Engineer: The target is a dynein light chain from Mesangiospermae: MLEGKAVVGETDMLQTMQQDALHLAAKALDIFDVTESTDIARFIKKDFDRVHGPGWQCIVGMDFGSFVTHYHGCFIHFCIGNLAILLFKGLGREVVSSTGDC

The starting nanobody, numbered sequentially, is: EVQLVESGGGLVQPGGSLRLSCAASGFTISSSYEIGWVRRAPGKGEELVAYILPKIEVTWYADSVKGRFTISADISKNTAYLQMNSLRVEDTAVYYCARLEHVPGREPVPDYWGQGTLVTVSS

The two are predicted to dock like this:
């Protein structure tokens, strides 16, 4: 079970939406192990789509680079311990895909 | 049965400090609930003062206490703490520990309350 301080990196979300993302990540870590990064990403993305409308993207891992285009107020990058989480609402038509762990 | 038991209230002079404790039972504070303090002062109604999500140490403070109060938790003791520094007369209130449910887009809402502990700040 991963426990560790959440550290918010870059975000343009309102404070309440940041708290939504952090709370949801904590819930995901009660269900999934940190090595199950695709399952964590799917859990967070699906719940954000349900609560905040469709189009959310989520990437979870230990170390990754990213460069994304997103709607205003719809981006957060944060870490819980050494687990990094990127959550944003991107531009484009909805096509849902997931990746397995390598 | 969920129970929250506050302690640490008392009388203190302005500029002083107190530390409140909230011992939880019936649930673990390492869960996805937030835990925090709501205060009731004469003529002011209820104010959510601070809360913490202990699993990942996410905290929130009302503007009225930011920089003066510090919330923390000790998961091994199933207990949350509120360190109150630089106390002012307007901090006088009954302080209630509360378990809070997350509400998307809003402040969390209490679902269980303690009995309260009185904090009086006067010279």
């Amino acid at each position: 079970m991963l426990e560790g301080k959440a550290v918010v990196g870059e975000t343009d979300m309102l404070q309440t939406m940041q708290q939504d993302a952090l709370h949801l990540a904590a819930k995901a870590l009660d269900i999934f192990d940190v090595t199950e990064s695709t399952d964590i990403a799917r859990f967070i993305k699906k719940d954000f789509d349900r609560v905040h409308g469709p189009g959310w993207q989520c990437i979870v891992g230990m170390d990754f680079g990213s460069f994304v285009t997103h709607y205003h107020g719809c981006f957060i990058h944060f870490c819980i311990g050494n687990l990094a989480i990127l959550l944003f609402k991107g531009l484009g038509r909805e096509v849902v895909s997931s990746t397995g762990d390598c | 049965e969920v129970q929250l038991v506050e302690s640490g209230g008392g009388l203190v002079q302005p500029g002083g400090s107190l530390r409140l404790s909230c011992a939880a039972s019936g649930f673990t504070i390492s869960s996805s609930y937030e835990i925090g303090w709501v205060r009731r002062a004469p003529g002011k109604g209820e104010e959510l003062v601070a809360y913490i999500l202990p699993k990942i140490e996410v905290t929130w403070y009302a503007d009225s206490v930011k920089g003066r109060f510090t919330i923390s938790a000790d998961i091994s003791k199933n207990t949350a703490y509120l360190q109150m520094n630089s106390l002012r007369v307007e901090d006088t209130a009954v302080y209630y520990c509360a378990r809070l449910e997350h509400v998307p887009g809003r402040e969390p809402v209490p679902d269980y309350w303690g009995q309260g502990t009185l904090v009086t700040v006067s010279s």

Analyst: Every structure and outcome here is a computed prediction, not a laboratory measurement.

Engineer: In the binder's CDR2, Lys55 salt-bridges target Asp30, while Ile56 contacts target Ala6, Leu22, Ala26 and Ile80. Are K55S and I56V likely to strengthen binding?

Analyst: No, they probably weaken it. Ser55 loses the bridge, and Val56 keeps a backbone hydrogen bond to target Ala6 but leaves Leu22. The shorter side chains may cover too little surface.

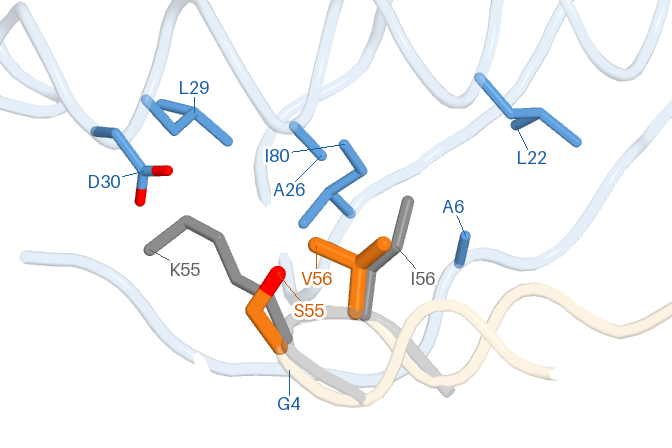
K55S and I56V near target Ala6, Leu22 and Asp30, with old side chains gray, new ones orange and target residues blue. Here and below, any dashes link polar atoms that lie close in one sampled model; only those that persist from model to model count as bonds in the text.

Engineer: Binder Leu53 grazes target Leu22, His23 and Ala26. With L53F and K55L, again replacing the bridging lysine, is binding tighter or looser?

Analyst: Looser, by prediction. Phe53 settles against target Leu22 and His23, but the pose shifts and Leu55 takes over the Ala6 backbone bond. Displacing binder Ile56 may be the cost.

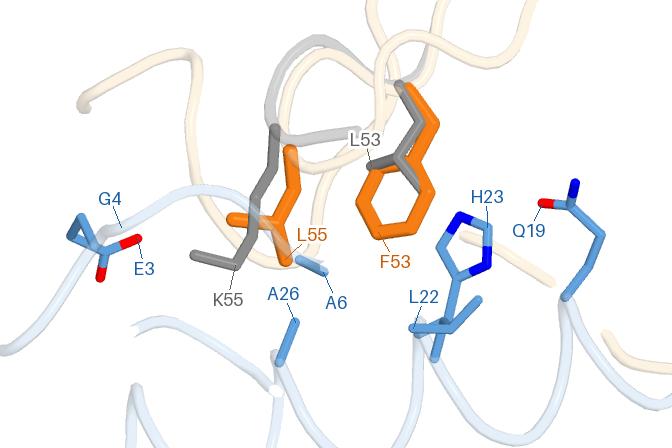
K55L and L53F near target Ala6, Leu22 and His23, with the old binder overlaid on the new pose.

Engineer: Ser32 in CDR1 touches target Lys27, and His102 in CDR3 hydrogen-bonds to target Asp20. Would S32N with H102R lose grip?

Analyst: No, the predicted grip stays about the same. Asn32 hydrogen-bonds to target Asp30 and Arg102 salt-bridges target Asp20, perhaps merely trading comparable contacts.

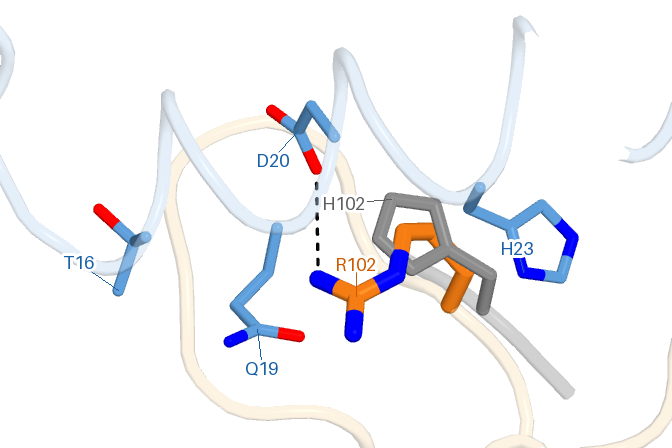
H102R beside target Gln19, Asp20 and His23.

Engineer: What is expected from K55A and E57D, replacing the bridging lysine and a glutamate resting on target Lys5?

Analyst: Probably unchanged binding. Asp57 still meets target Lys5, while Ala55 only brushes the target's N-terminus. The Asp30 bridge seems dispensable, unless the second substitution compensates.

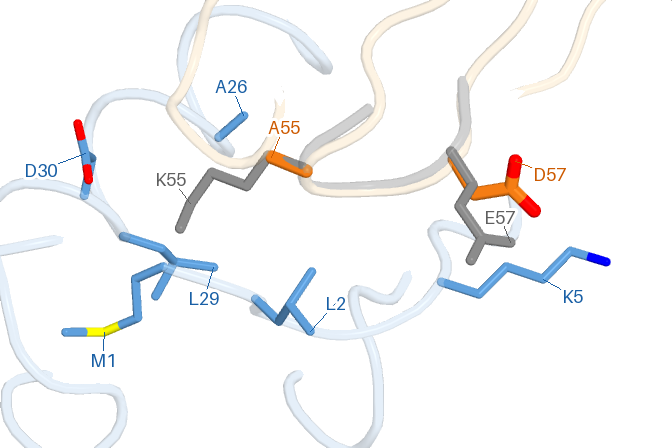
K55A and E57D near target Lys5 and Asp30.

Engineer: Binder Tyr51 skims target Gln19, and binder Val58 rests on Leu22. Do Y51K and V58M improve complementarity?

Analyst: No, modelled binding is about unchanged. Both new side chains reach target Gln19, Lys51 by a hydrogen bond, but ordering such flexible residues may offset the gain.

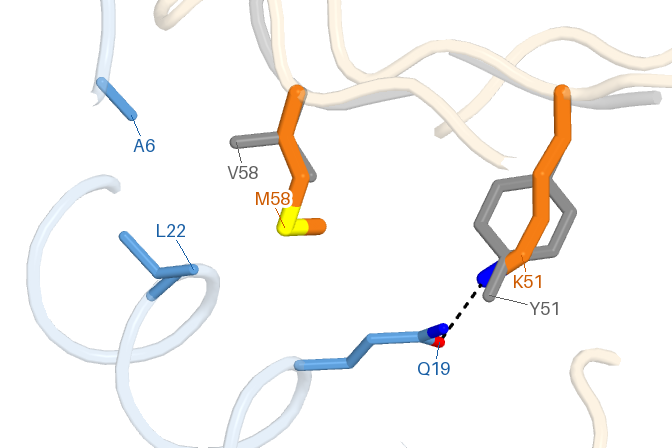
V58M and Y51K beside target Gln19 and Leu22.

Engineer: Glu34 in CDR1 hardly reaches target His23, and binder Glu57 lies against Lys5. Are E34Y and E57R likely to strengthen binding?

Analyst: Yes, that is the prediction, and this design replaces the start as the incumbent. Tyr34 lies against target Gln19 and His23, Arg57 stays on Lys5, and binder Tyr51 gains a hydrogen bond to Gln19. Fuller coverage of the target helix may explain it, though neither substitution is isolated.

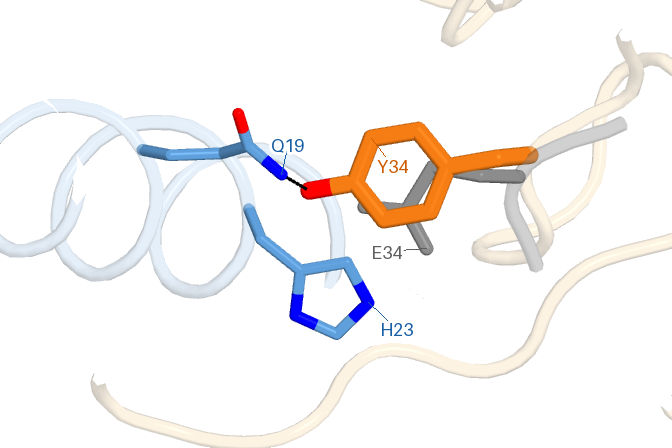
E34Y beside target Gln19 and His23.

Engineer: Y34R and R57P replace those new contacts with target Gln19, His23 and Lys5. Tighter or looser than the incumbent?

Analyst: Far looser in prediction, with no reliable placement of the binder. Losing the ring or constraining CDR2 with proline could be responsible.

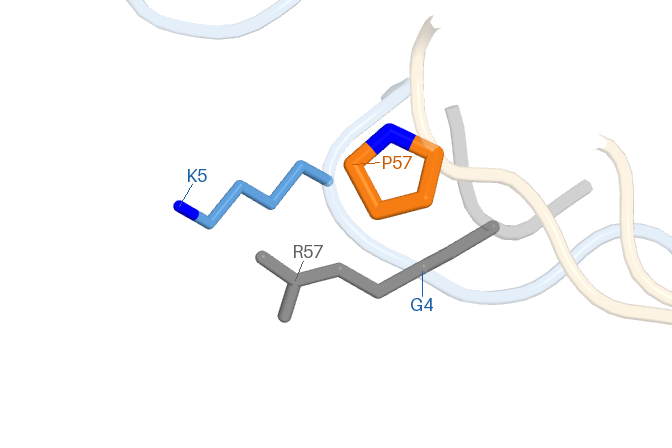
R57P near target Gly4 and Lys5.

Engineer: Binder Tyr51 hydrogen-bonds to target Gln19, as the backbone of CDR3's Gly105 does to target Asp20. Would Y51Q with G105N lose grip?

Analyst: Yes, its grip is expected to loosen. Asn105 keeps the backbone bond, but Gln51 scarcely reaches target Gln19. That loss may matter, as may glycine's flexibility.

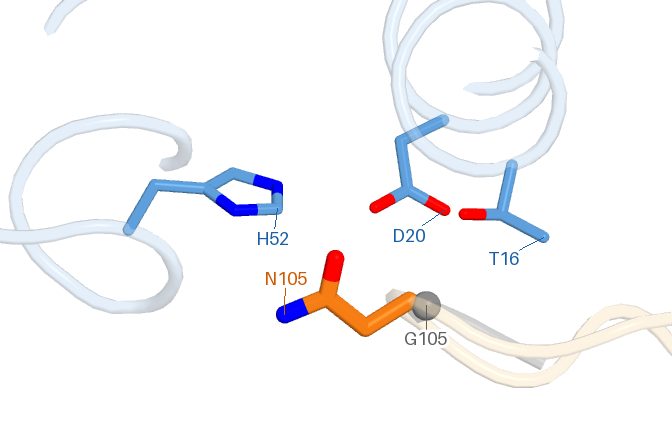
G105N near target Thr16, Asp20 and His52.

Engineer: Binder Ser30 grazes target Glu3, and binder Ile56 sits among Ala6, Leu22, Ala26 and Ile80. What is expected from S30H and I56F?

Analyst: Probably diminished binding. His30 finds no steady partner, and Phe56 trades target Leu22 for Ala25 and Leu29. Binder Ser32 and Lys55 lose contacts with target Asp30, which may outweigh the new packing.

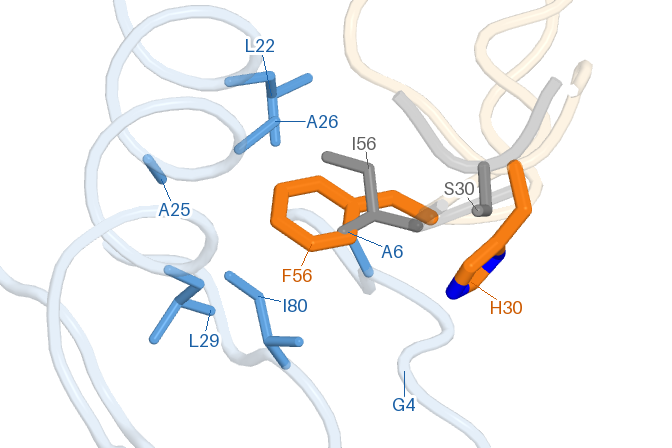
I56F and S30H with target Leu22, Ala25, Leu29 and Ile80.

Engineer: Binder Tyr34 covers target Gln19 and His23, while CDR3's Val103 brushes Asp20. Do Y34K and V103A improve complementarity?

Analyst: No, predicted binding worsens greatly, and no dependable pose emerges. Both designs with a positive charge at binder position 34 fare badly, suggesting the ring matters, although each carries another substitution.

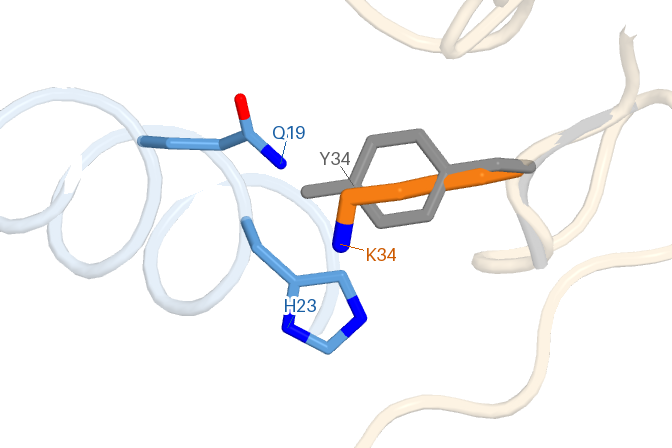
Y34K near target Gln19 and His23, overlaid on the earlier design's pose.

Engineer: I56Y replaces the isoleucine between target Leu22 and Ile80, and P104L a CDR3 proline touching target Val51. Are they likely to strengthen binding?

Analyst: Yes, stronger binding is predicted, and both join the incumbent. Tyr56 keeps the backbone bond to target Ala6, contacts Ala26, Leu29 and Ile80, and hydrogen-bonds to Asp30. Leu104 spans target Asp20, Leu24, Asp47 and Val51. A ring with a polar tip and a longer hydrophobe could both contribute.

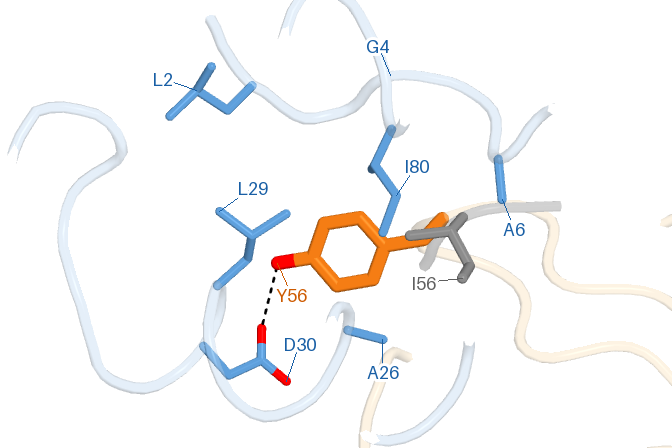
I56Y among target Ala26, Leu29, Asp30 and Ile80.

Engineer: Y56Q and L104R replace that ring at target Asp30 and that leucine at target Leu24. Tighter or looser?

Analyst: Much looser, as modelled. Gln56 loses target Leu29 and Asp30. Arg104 salt-bridges target Asp47 but leaves Leu24 and approaches Lys27 and Arg50, so repulsion may compound the lost packing.

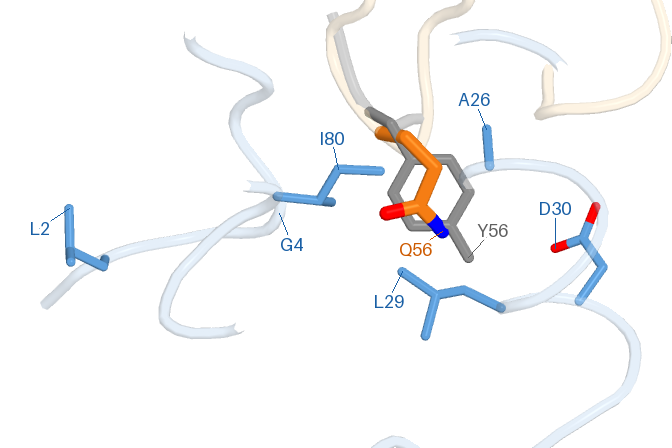
Y56Q near target Ala26, Leu29 and Asp30.

Engineer: Binder Thr59 bonds through its backbone to target Gln19, and binder Leu104 reaches from Asp20 to Asp47. Would T59H with L104V lose grip?

Analyst: Yes, the predicted grip loosens sharply. His59 keeps the backbone bond, while Val104 falls short of target Asp47. Reach may matter, but the contacts hardly explain so large a drop.

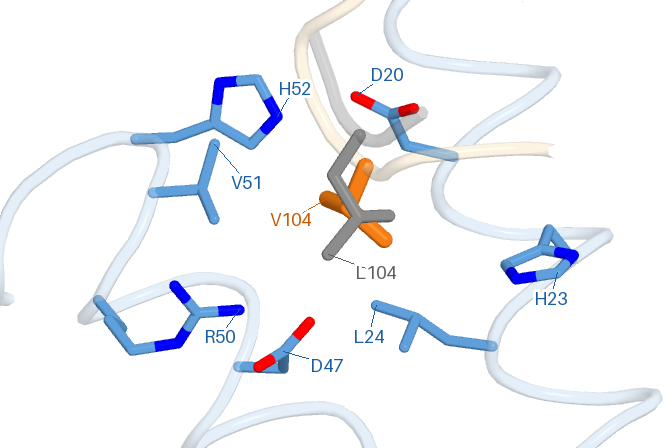
L104V among target Asp20, Leu24, Asp47 and Val51.

Engineer: Binder Ser31 now hydrogen-bonds to target Asp30, while binder Tyr51 only skims Gln19. What is expected from S31R and Y51F?

Analyst: Probably greatly diminished binding. Phe51 leans on target Gln19, but Arg31 has no stable contact, and binder Tyr34 and Tyr56 lose their hydrogen bonds to target His23 and Asp30. That disruption plausibly outweighs a new Asp30 bond from binder Ser32.

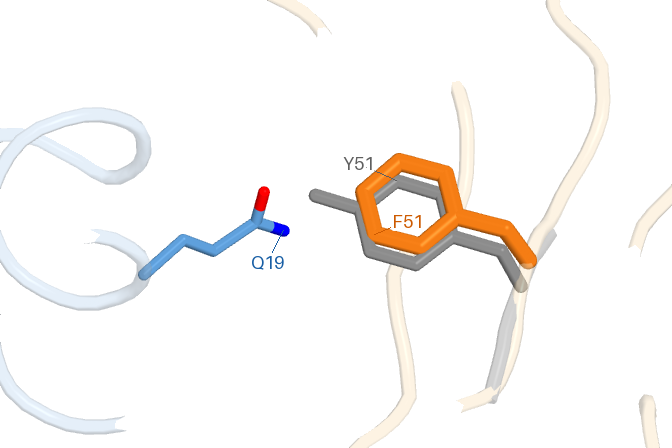
Y51F beside target Gln19.

Engineer: In CDR2, Leu53 grazes target Ala26 and Val58 rests on target Leu22. Do L53G and V58E improve complementarity?

Analyst: No, computed binding is far worse, with no trustworthy pose. Glycine may slacken the loop, and glutamate would put a charge against a hydrophobic spot.

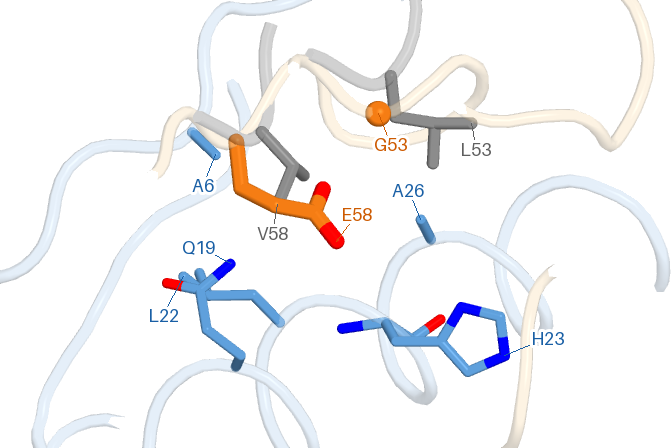
V58E and L53G near target Leu22 and Ala26, overlaid on the earlier design's pose.

Engineer: Binder Tyr56 hydrogen-bonds to target Asp30, and binder His102 contacts Gln19, Asp20 and His23. Are Y56F and H102Q likely to strengthen binding?

Analyst: No, they are predicted to weaken it greatly. Phe56 lacks the hydroxyl for target Asp30, and Gln102 bonds to Asp20 but leaves Gln19. Binder Ser31 and Tyr34 also lose hydrogen bonds. The hydroxyl looks valuable, though its effect is not isolated.

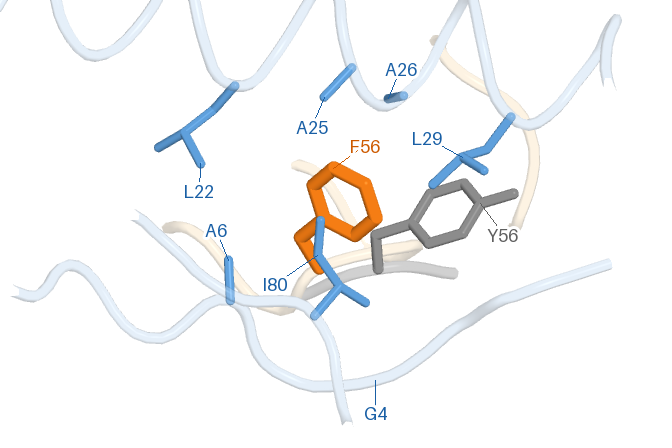
Y56F among target Ala25, Ala26, Leu29 and Ile80.

Engineer: Y51Q changes a light contact with target Gln19, and L104R the leucine on target Leu24 and Val51. Tighter or looser?

Analyst: Looser, by prediction. Gln51 remains marginal. Arg104 salt-bridges target Asp20 and Asp47 but sits near Arg50, so this partly hydrophobic site of mixed charge may prefer a neutral side chain.

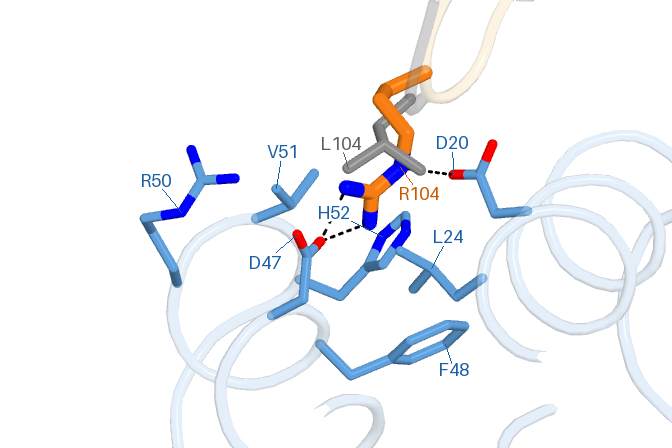
L104R among target Asp20, Asp47 and Arg50.

Engineer: Which design is best overall?

Analyst: The one carrying E34Y, I56Y, E57R and P104L. It is predicted to bind far better than the start, with moderate confidence in its interface: EVQLVESGGGLVQPGGSLRLSCAASGFTISSSYYIGWVRRAPGKGEELVAYILPKYRVTWYADSVKGRFTISADISKNTAYLQMNSLRVEDTAVYYCARLEHVLGREPVPDYWGQGTLVTVSS

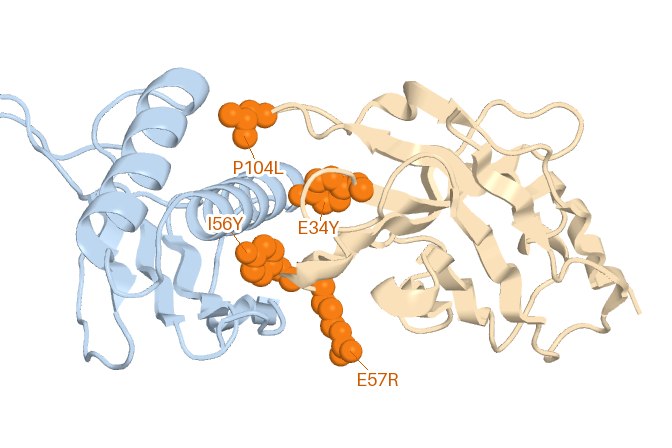
The final complex, with the target pale blue, the binder pale orange and substituted side chains as orange spheres.

Engineer: What does this target want from a binder?

Analyst: The predictions favor hydrophobic packing edged with hydrogen bonds. On the binder, that means tyrosine at 56, pairing its backbone with target Ala6 while reaching Asp30; leucine at 104, against target Leu24 and Val51; and tyrosine at 34, facing target His23. In support, binder Ser31 bonds to target Asp30, binder Val58 covers Leu22, and binder His102 and Gly105 hold Asp20.

Because substitutions come in pairs, individual preferences are inferences. Still, the predictions argue against positive charge at binder positions 31, 34 and 104, smaller side chains at 56 and 104, phenylalanine at 56, and glycine at 53, proline at 57 or glutamate at 58. An added salt bridge is no guarantee of better predicted binding.